# Reading a minibinder interface on a cubilin CUB domain

A valine on a β-strand marks this site, where the binder's first strand and second helix both meet the target. That target is a CUB domain of the Drosophila melanogaster cubilin homolog, and the binder is an 89-residue minibinder. Every structure and binding effect described here is computed, not measured.

Target sequence: CGGKLVYPYRAIDFAEQYKNNVECIWEVEATMGYHIGLTFQGRFYIEDSPGCTKDYLLVQQRNETTGNWTDLQRICGRVAPEMINTTSPYLRLIFRSDGDVVADGFLAKFERN

Starting design: GPKPDDYIFGVGDEPFVFSEDSDIDELLDAMEEAFEESDVDLEEWLRDLDDFIRRQAAEDQSSSYSRRLLRFLRRLRRRLRRLLRRRRQ

In silico complex, binder last:
């Protein structure tokens, strides 16, 4: 799981039933001068917990000036978030699961803005 | 499935993976076939590929993995340029 998605690759279809104790890291890079819009469509279920401290999907972007990754949103549960927009061409998704409850995962789509 | 250091390319909704173990010739053949059967905007895909090649060429090329990736990308670009020319005839 994971990988570096080279635009115009537009989707991540992760899992149907994800495994326990995994970490998946996806990096998405758009053409310079563009930003990335991330949407979730269809299947979305990550084990819910207060503050998403068990299973989660962390969405980050990279600051072009400093090179640092900053958090945009941390997600779990059954309700997909609304579109997440970056202010740079670099987006990263980090999925982590703990040792118990597994769920369906997600279908993520990307648009160049 | 793909690993964090793998590169994933899409032809429409179909993913193609470049990894340390990839056979460049086989991957190029598979991707070209997918492009031939797809309706993706080849001109736009090539513009994005050119940009990625430029950025990749500016990275440190000390590893064989980085050099192999760049070779794959340049060969893919050459194949897609030929395909575009054929479609314009």
């Amino acid at each position: 799981c994971g990988g570096k998605l080279v635009y115009p690759y537009r989707a991540i279809d992760f899992a149907e039933q994800y495994k326990n104790n995994v970490e998946c890291i996806w990096e998405v890079e758009a053409t310079m001068g563009y930003h990335i819009g991330l949407t979730f469509q269809g299947r979305f279920y990550i084990e819910d917990s207060p503050g998403c401290t068990k299973d989660y999907l962390l969405v980050q972007q990279r600051n072009e000036t400093t090179g640092n990754w900053t958090d945009l949103q941390r997600i779990c549960g059954r309700v997909a978030p609304e579109m997440i927009n970056t202010t740079s061409p670099y987006l990263r998704l980090i999925f982590r699961s703990d040792g118990d409850v597994v769920a369906d995962g997600f279908l993520a789509k990307f648009e160049r803005n | 499935g793909p690993k964090p250091d793998d590169y994933i390319f899409g032809v429409g909704d179909e993913p193609f993976v470049f990894s340390e173990d990839s056979d460049i010739d086989e991957l190029l053949d598979a991707m070209e076939e997918a492009f031939e059967e797809s309706d993706v905007d080849l001109e736009e895909w090539l513009r994005d590929l050119d940009d990625f090649i430029r950025r990749q060429a500016a990275e440190d090329q000390s590893s064989s993995y980085s050099r192999r990736l760049l070779r794959f990308l340049r060969r893919l670009r050459r194949r897609l340029r030929r395909l575009l020319r054929r479609r314009r005839q």

The binder's opening loop and first strand form backbone hydrogen bonds with target Cys1, Gly3, Lys4 and that valine, Val6. Its second helix reaches target Val6, Pro8, Arg112 and the stretch from Glu29 to Met32. Edits are always to the binder, and carry forward only when a variant beats the best design so far.

## 1. F52L

What happens when leucine replaces the binder's helical Phe52?

Predicted affinity falls sharply. Leucine still touches target Val6, but binder Arg55 loses its hydrogen bond to the backbone of target Ala30. The broad aromatic ring may seat the helix in a way leucine cannot.

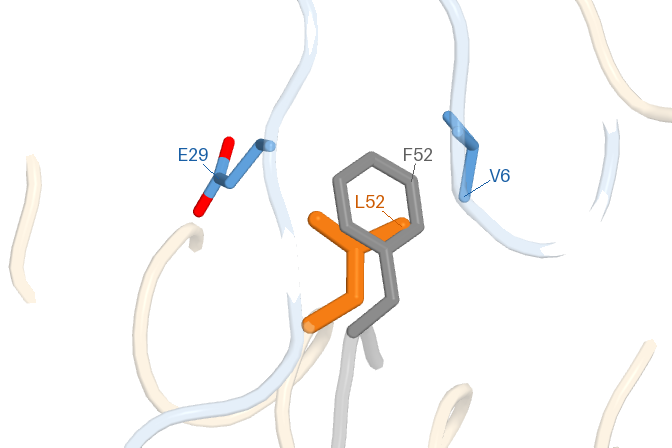
F52L beside target Val6 and Glu29, with the old side chain gray, the new one orange and target residues blue. Only one of the repeated predictions is pictured each time, with dashes for its possible hydrogen bonds; the discussion ignores those that don't recur across predictions.

## 2. K3R+P4A

How does the opening loop respond to K3R+P4A?

The prediction is essentially unchanged. Binder residue 3 keeps its hydrogen bond to target Gly3, which uses only backbone atoms, and alanine at position 4 merely grazes the target, as proline does.

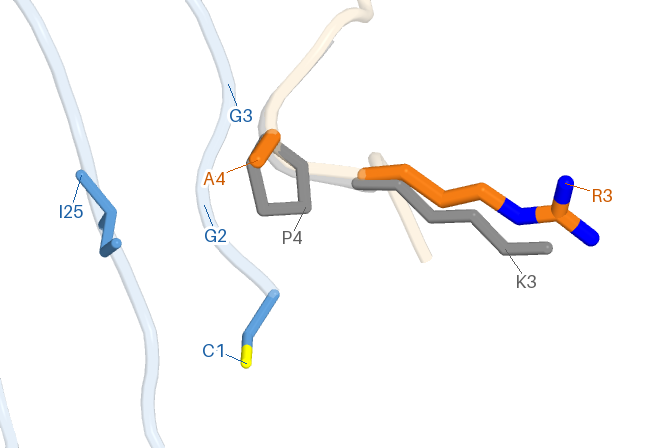
K3R+P4A near target Cys1, Gly2, Gly3 and Ile25.

## 3. Y7N+F52H

What follows when binder Tyr7 and Phe52 both become smaller and more polar?

The variant comes out far behind in the prediction, with no reliable bound arrangement. The original rings rest on target Lys4 and Val6 respectively, so lost nonpolar contact is a plausible cause, though neither edit is isolated.

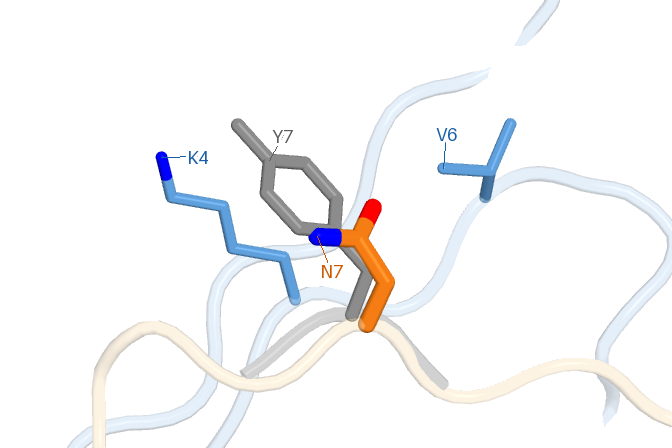
Y7N beside target Lys4 and Val6.

## 4. P4N

Does asparagine in place of binder Pro4 make a difference?

Predicted affinity holds about level. Asparagine lies against target Ile25 and hydrogen-bonds to its backbone, while binder Arg55 loses its bond to target Ala30. A new contact need not bring a net gain.

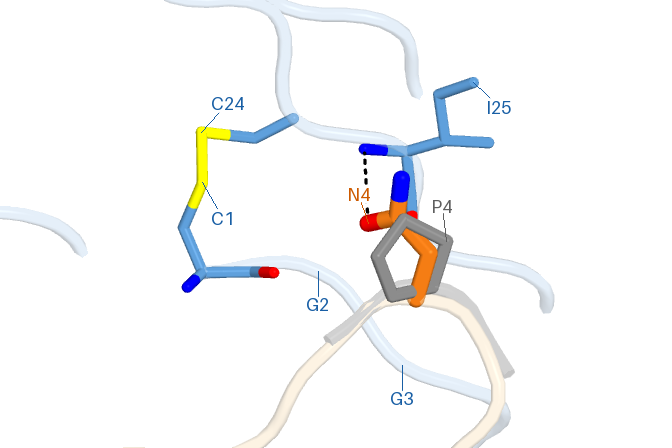
P4N near target Gly3, Cys24 and Ile25.

## 5. D5L+D51G

How does the binder fare when two aspartates become leucine and glycine?

Predicted affinity falls steeply. Binder Leu5 gains contact with target Gly3 and Glu27, but Gly51 gives up target Thr31. Binder Pro2 also loses its bond to target Cys1, and Arg55 its contacts with target Ala30 and Met32. Glycine may loosen the helix, although either edit could be responsible.

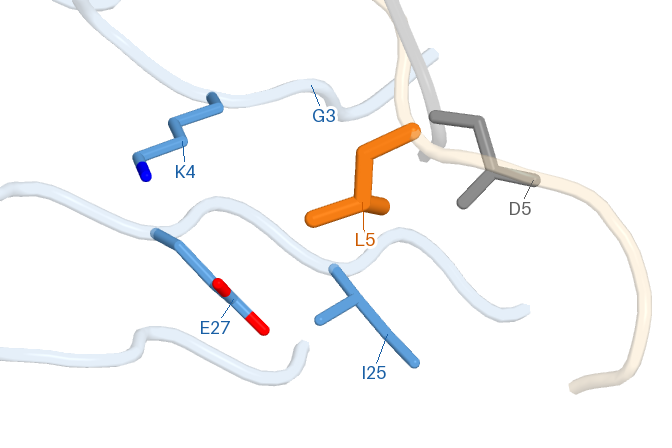
D5L among target Gly3, Lys4, Ile25 and Glu27.

## 6. G1I+F52V

What comes of isoleucine at the binder's tip and valine at position 52?

This pair comes out behind in the prediction. Residue 1 still only brushes target Cys1. Binder Val52 keeps contact with target Val6, but Arg55 lets go of target Ala30 and Met32. Losing the ring probably matters, yet size alone cannot explain why F52L fares worse.

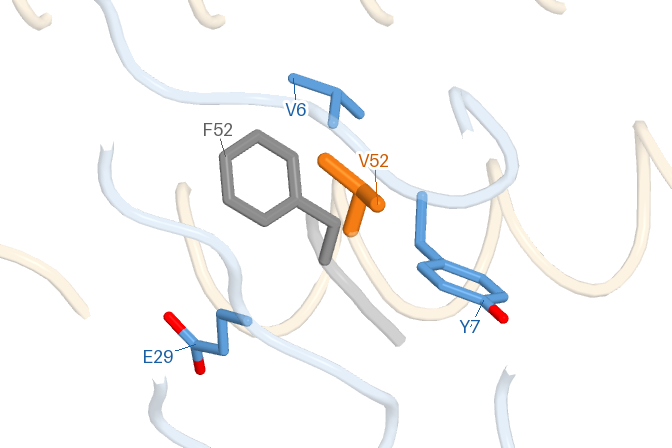
F52V near target Val6, Tyr7 and Glu29.

## 7. F52E

What does glutamate do at binder position 52?

Predicted affinity falls a long way, and the binder has no dependable placement. A carboxylate likely suits neither the nonpolar target Val6 nor the nearby negative charge of target Glu29.

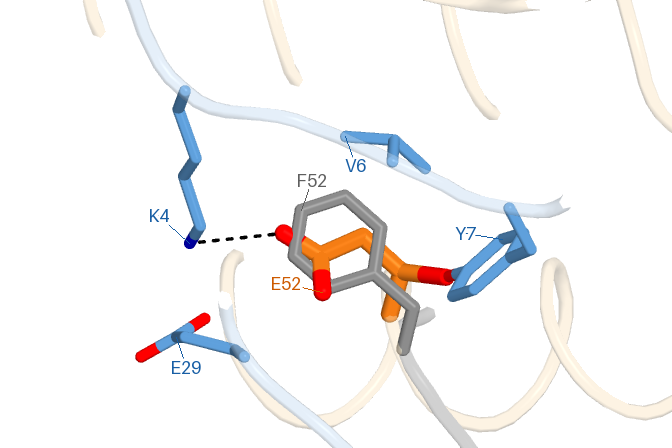
F52E among target Lys4, Val6, Tyr7 and Glu29.

## 8. W45F

What changes when binder Trp45 shrinks to phenylalanine?

The variant draws about level in the prediction, so the starting design stays. Either side chain lies against target Pro8, suggesting that a single aromatic ring is enough to cover the proline.

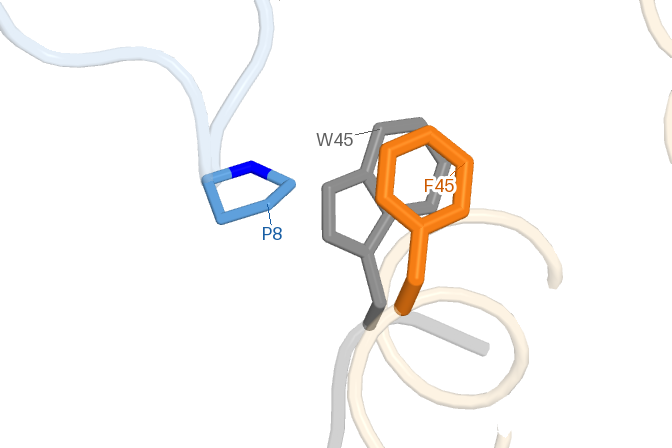
W45F beside target Pro8.

## 9. Y7F+E59R

What results from removing binder Tyr7's hydroxyl and reversing the charge at position 59?

Predicted affinity rises, and both edits carry forward. Binder Phe7 keeps target Lys4 and also reaches Val6. Arg59 forms a salt bridge with target Glu29, whereas the old glutamate has no lasting contact. Either gain could explain the result, which comes despite binder Arg55 losing target Ala30 and Met32.

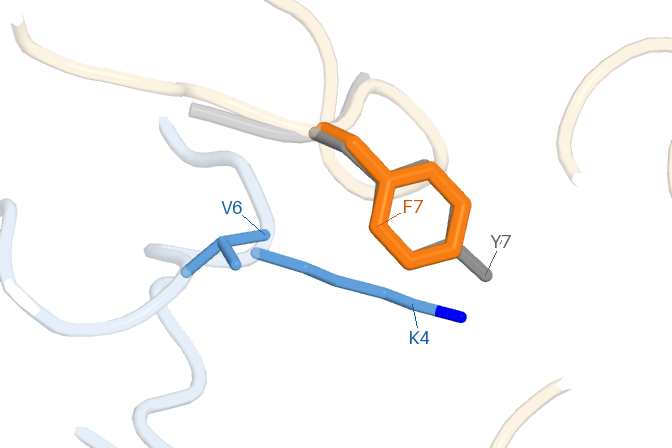
Y7F beside target Lys4 and Val6.

## 10. D51H

On this background, how does histidine compare with binder Asp51?

It comes out behind in the prediction. In the best design so far, aspartate both touches target Thr31 and hydrogen-bonds to it. Histidine keeps only the touch, so the short carboxylate seems the better partner.

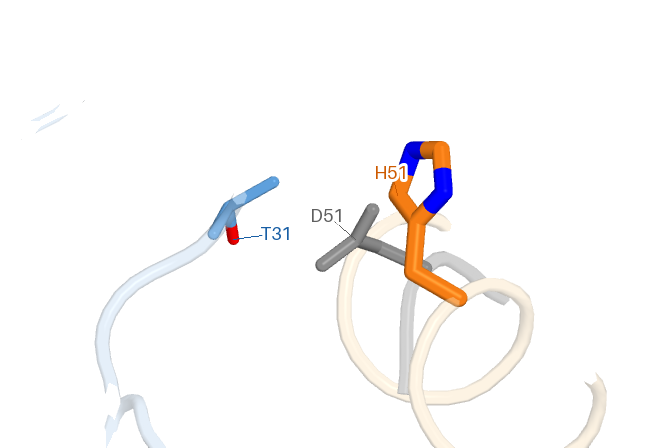
D51H beside target Thr31.

## 11. D6S+D51E

What if binder Asp6 becomes serine while Asp51 lengthens to glutamate?

There is a large fall in predicted affinity. Ser6 retains the backbone bond to target Lys4. Glu51 still touches target Thr31 but hydrogen-bonds to the Met32 backbone instead. Binder Pro2 loses its bond to target Cys1, and Arg59 its salt bridge to target Glu29. The longer acid may shift the helix, though serine could contribute too.

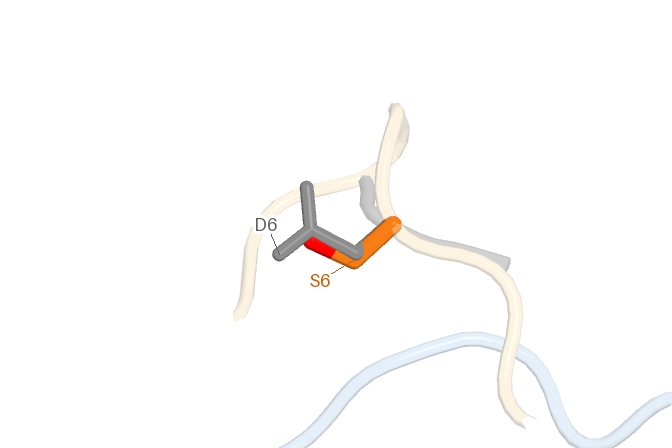
D6S, with no target residue close enough to be drawn.

## 12. D51N+R55I

How does the second helix fare with neutral residues at positions 51 and 55?

Predicted affinity falls. Asn51 scarcely reaches target Thr31, and Ile55 only skims target Glu29, without arginine's salt bridge. Both losses are plausible causes, and this variant cannot separate them.

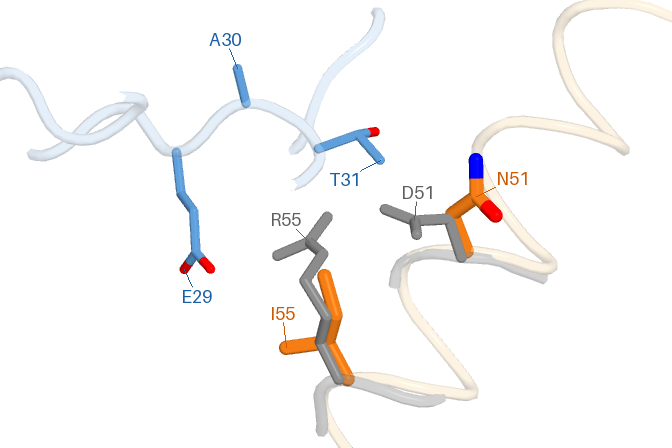
D51N+R55I near target Glu29, Ala30 and Thr31.

## 13. P4R+W45Y

What do arginine at binder position 4 and tyrosine at 45 do together?

The variant comes out ahead in the prediction and becomes the best design so far. Arg4 keeps the contact that proline now has with target Ile25, Tyr45 stays on target Pro8, and binder Lys3 regains its backbone bond to target Gly3. That bond may help, but Arg4 also sits near the like-charged target Arg92, so the contacts explain the gain only partly.

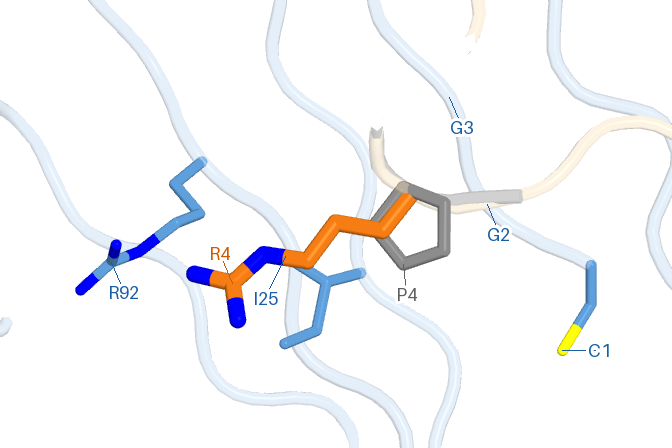
P4R near target Gly3, Ile25 and Arg92.

## 14. D5E+I8E

What is the effect of glutamates at binder positions 5 and 8?

Predicted affinity falls heavily, and no trustworthy complex emerges. Asp5 hardly meets the target, whereas Ile8 pairs with the backbone of target Lys4 and Val6 and nestles against Leu5 and Tyr9. Charge in that nonpolar spot is the likelier cause, though it is not tested alone.

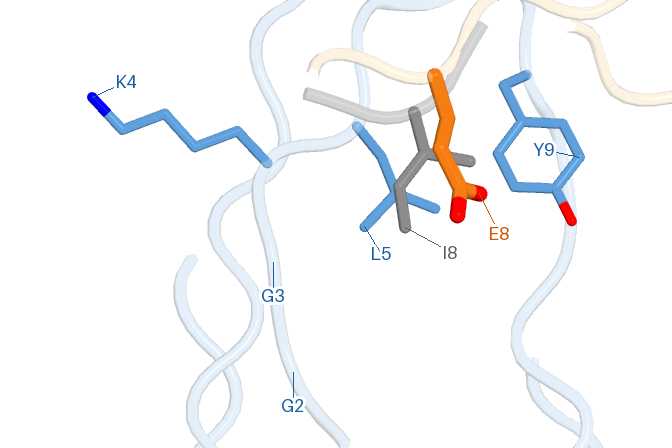
I8E among target Gly3, Lys4, Leu5 and Tyr9.

## 15. G10V

What happens when binder Gly10 acquires a valine side chain?

Predicted affinity rises, and the edit is kept. Glycine only grazes target Tyr9, while valine rests against target Arg10, as binder Ile8 and Pro15 now do. Binder Asp5 gains a salt bridge to target Lys4. In exchange, Phe7 leaves target Val6, and Ile8 loses target Tyr9 and its backbone bond to Val6. Valine favors strands and may help this one settle along the arginine's nonpolar stem.

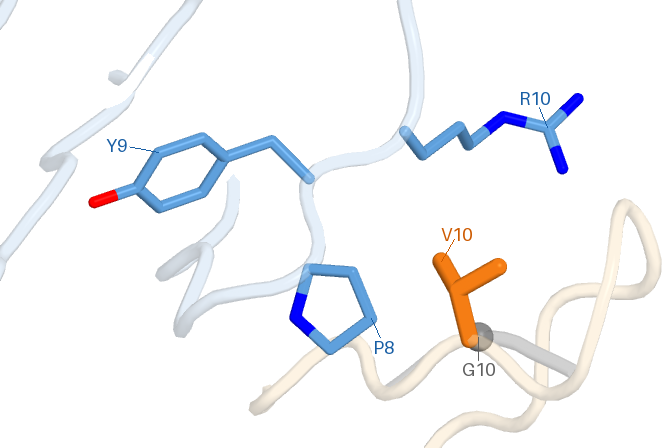
G10V near target Pro8, Tyr9 and Arg10.

## 16. R4V+Y45F

How do valine at binder position 4 and phenylalanine at 45 fare?

They come out far behind in the prediction, with no convincing bound position. The replaced residues contact target Ile25 and Pro8. Those contacts do not explain the drop, since the starting design tolerates Phe45 and uncharged residues at position 4.

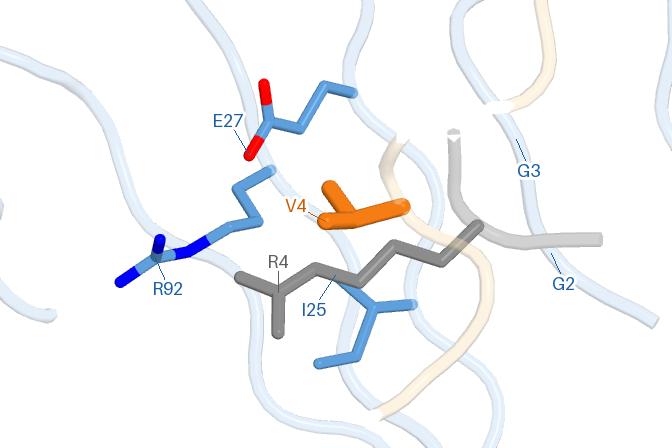
R4V near target Ile25, Glu27 and Arg92.

## What this target wants from a binder

The best design overall carries P4R+Y7F+G10V+W45Y+E59R. It comes out far ahead of the start in the prediction, with a confidently modelled interface.

Final design: GPKRDDFIFVVGDEPFVFSEDSDIDELLDAMEEAFEESDVDLEEYLRDLDDFIRRQAARDQSSSYSRRLLRFLRRLRRRLRRLLRRRRQ

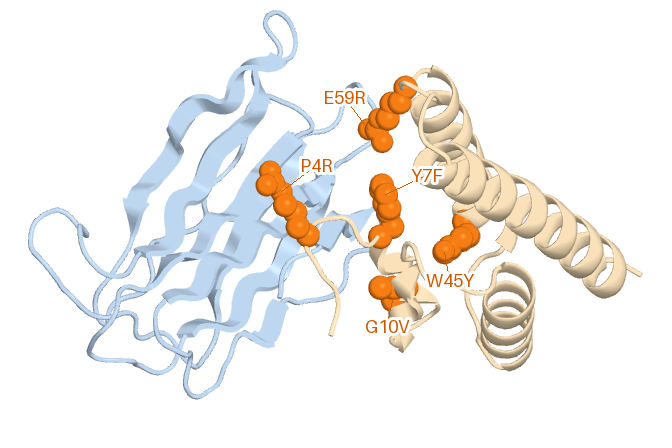
The final complex, with the target pale blue, the binder pale orange and side chains that differ from the start as orange spheres.

The predictions favor a binder whose residues 2, 3, 6 and 8 pair with the backbone of target Cys1, Gly3 and Lys4. Along the strand they favor nonpolar side chains: Phe7 against target Lys4, and Ile8 and Val10 against target Arg10. Of the retained edits, only G10V is tested alone. Arg4 lies on target Ile25, but its chemical preference remains unclear.

On the helix, they favor an aromatic ring at 45 over target Pro8, phenylalanine at 52 over target Val6, and aspartate at 51 beside target Thr31. Binder Arg55 and Arg59 complement target Glu29, and the unedited Asp48 pairs with target Arg112.

The predictions argue against acids at binder positions 8 and 52, smaller replacements for Phe52, and changes to Asp51, even conservative ones, although several of these warnings rest on paired edits.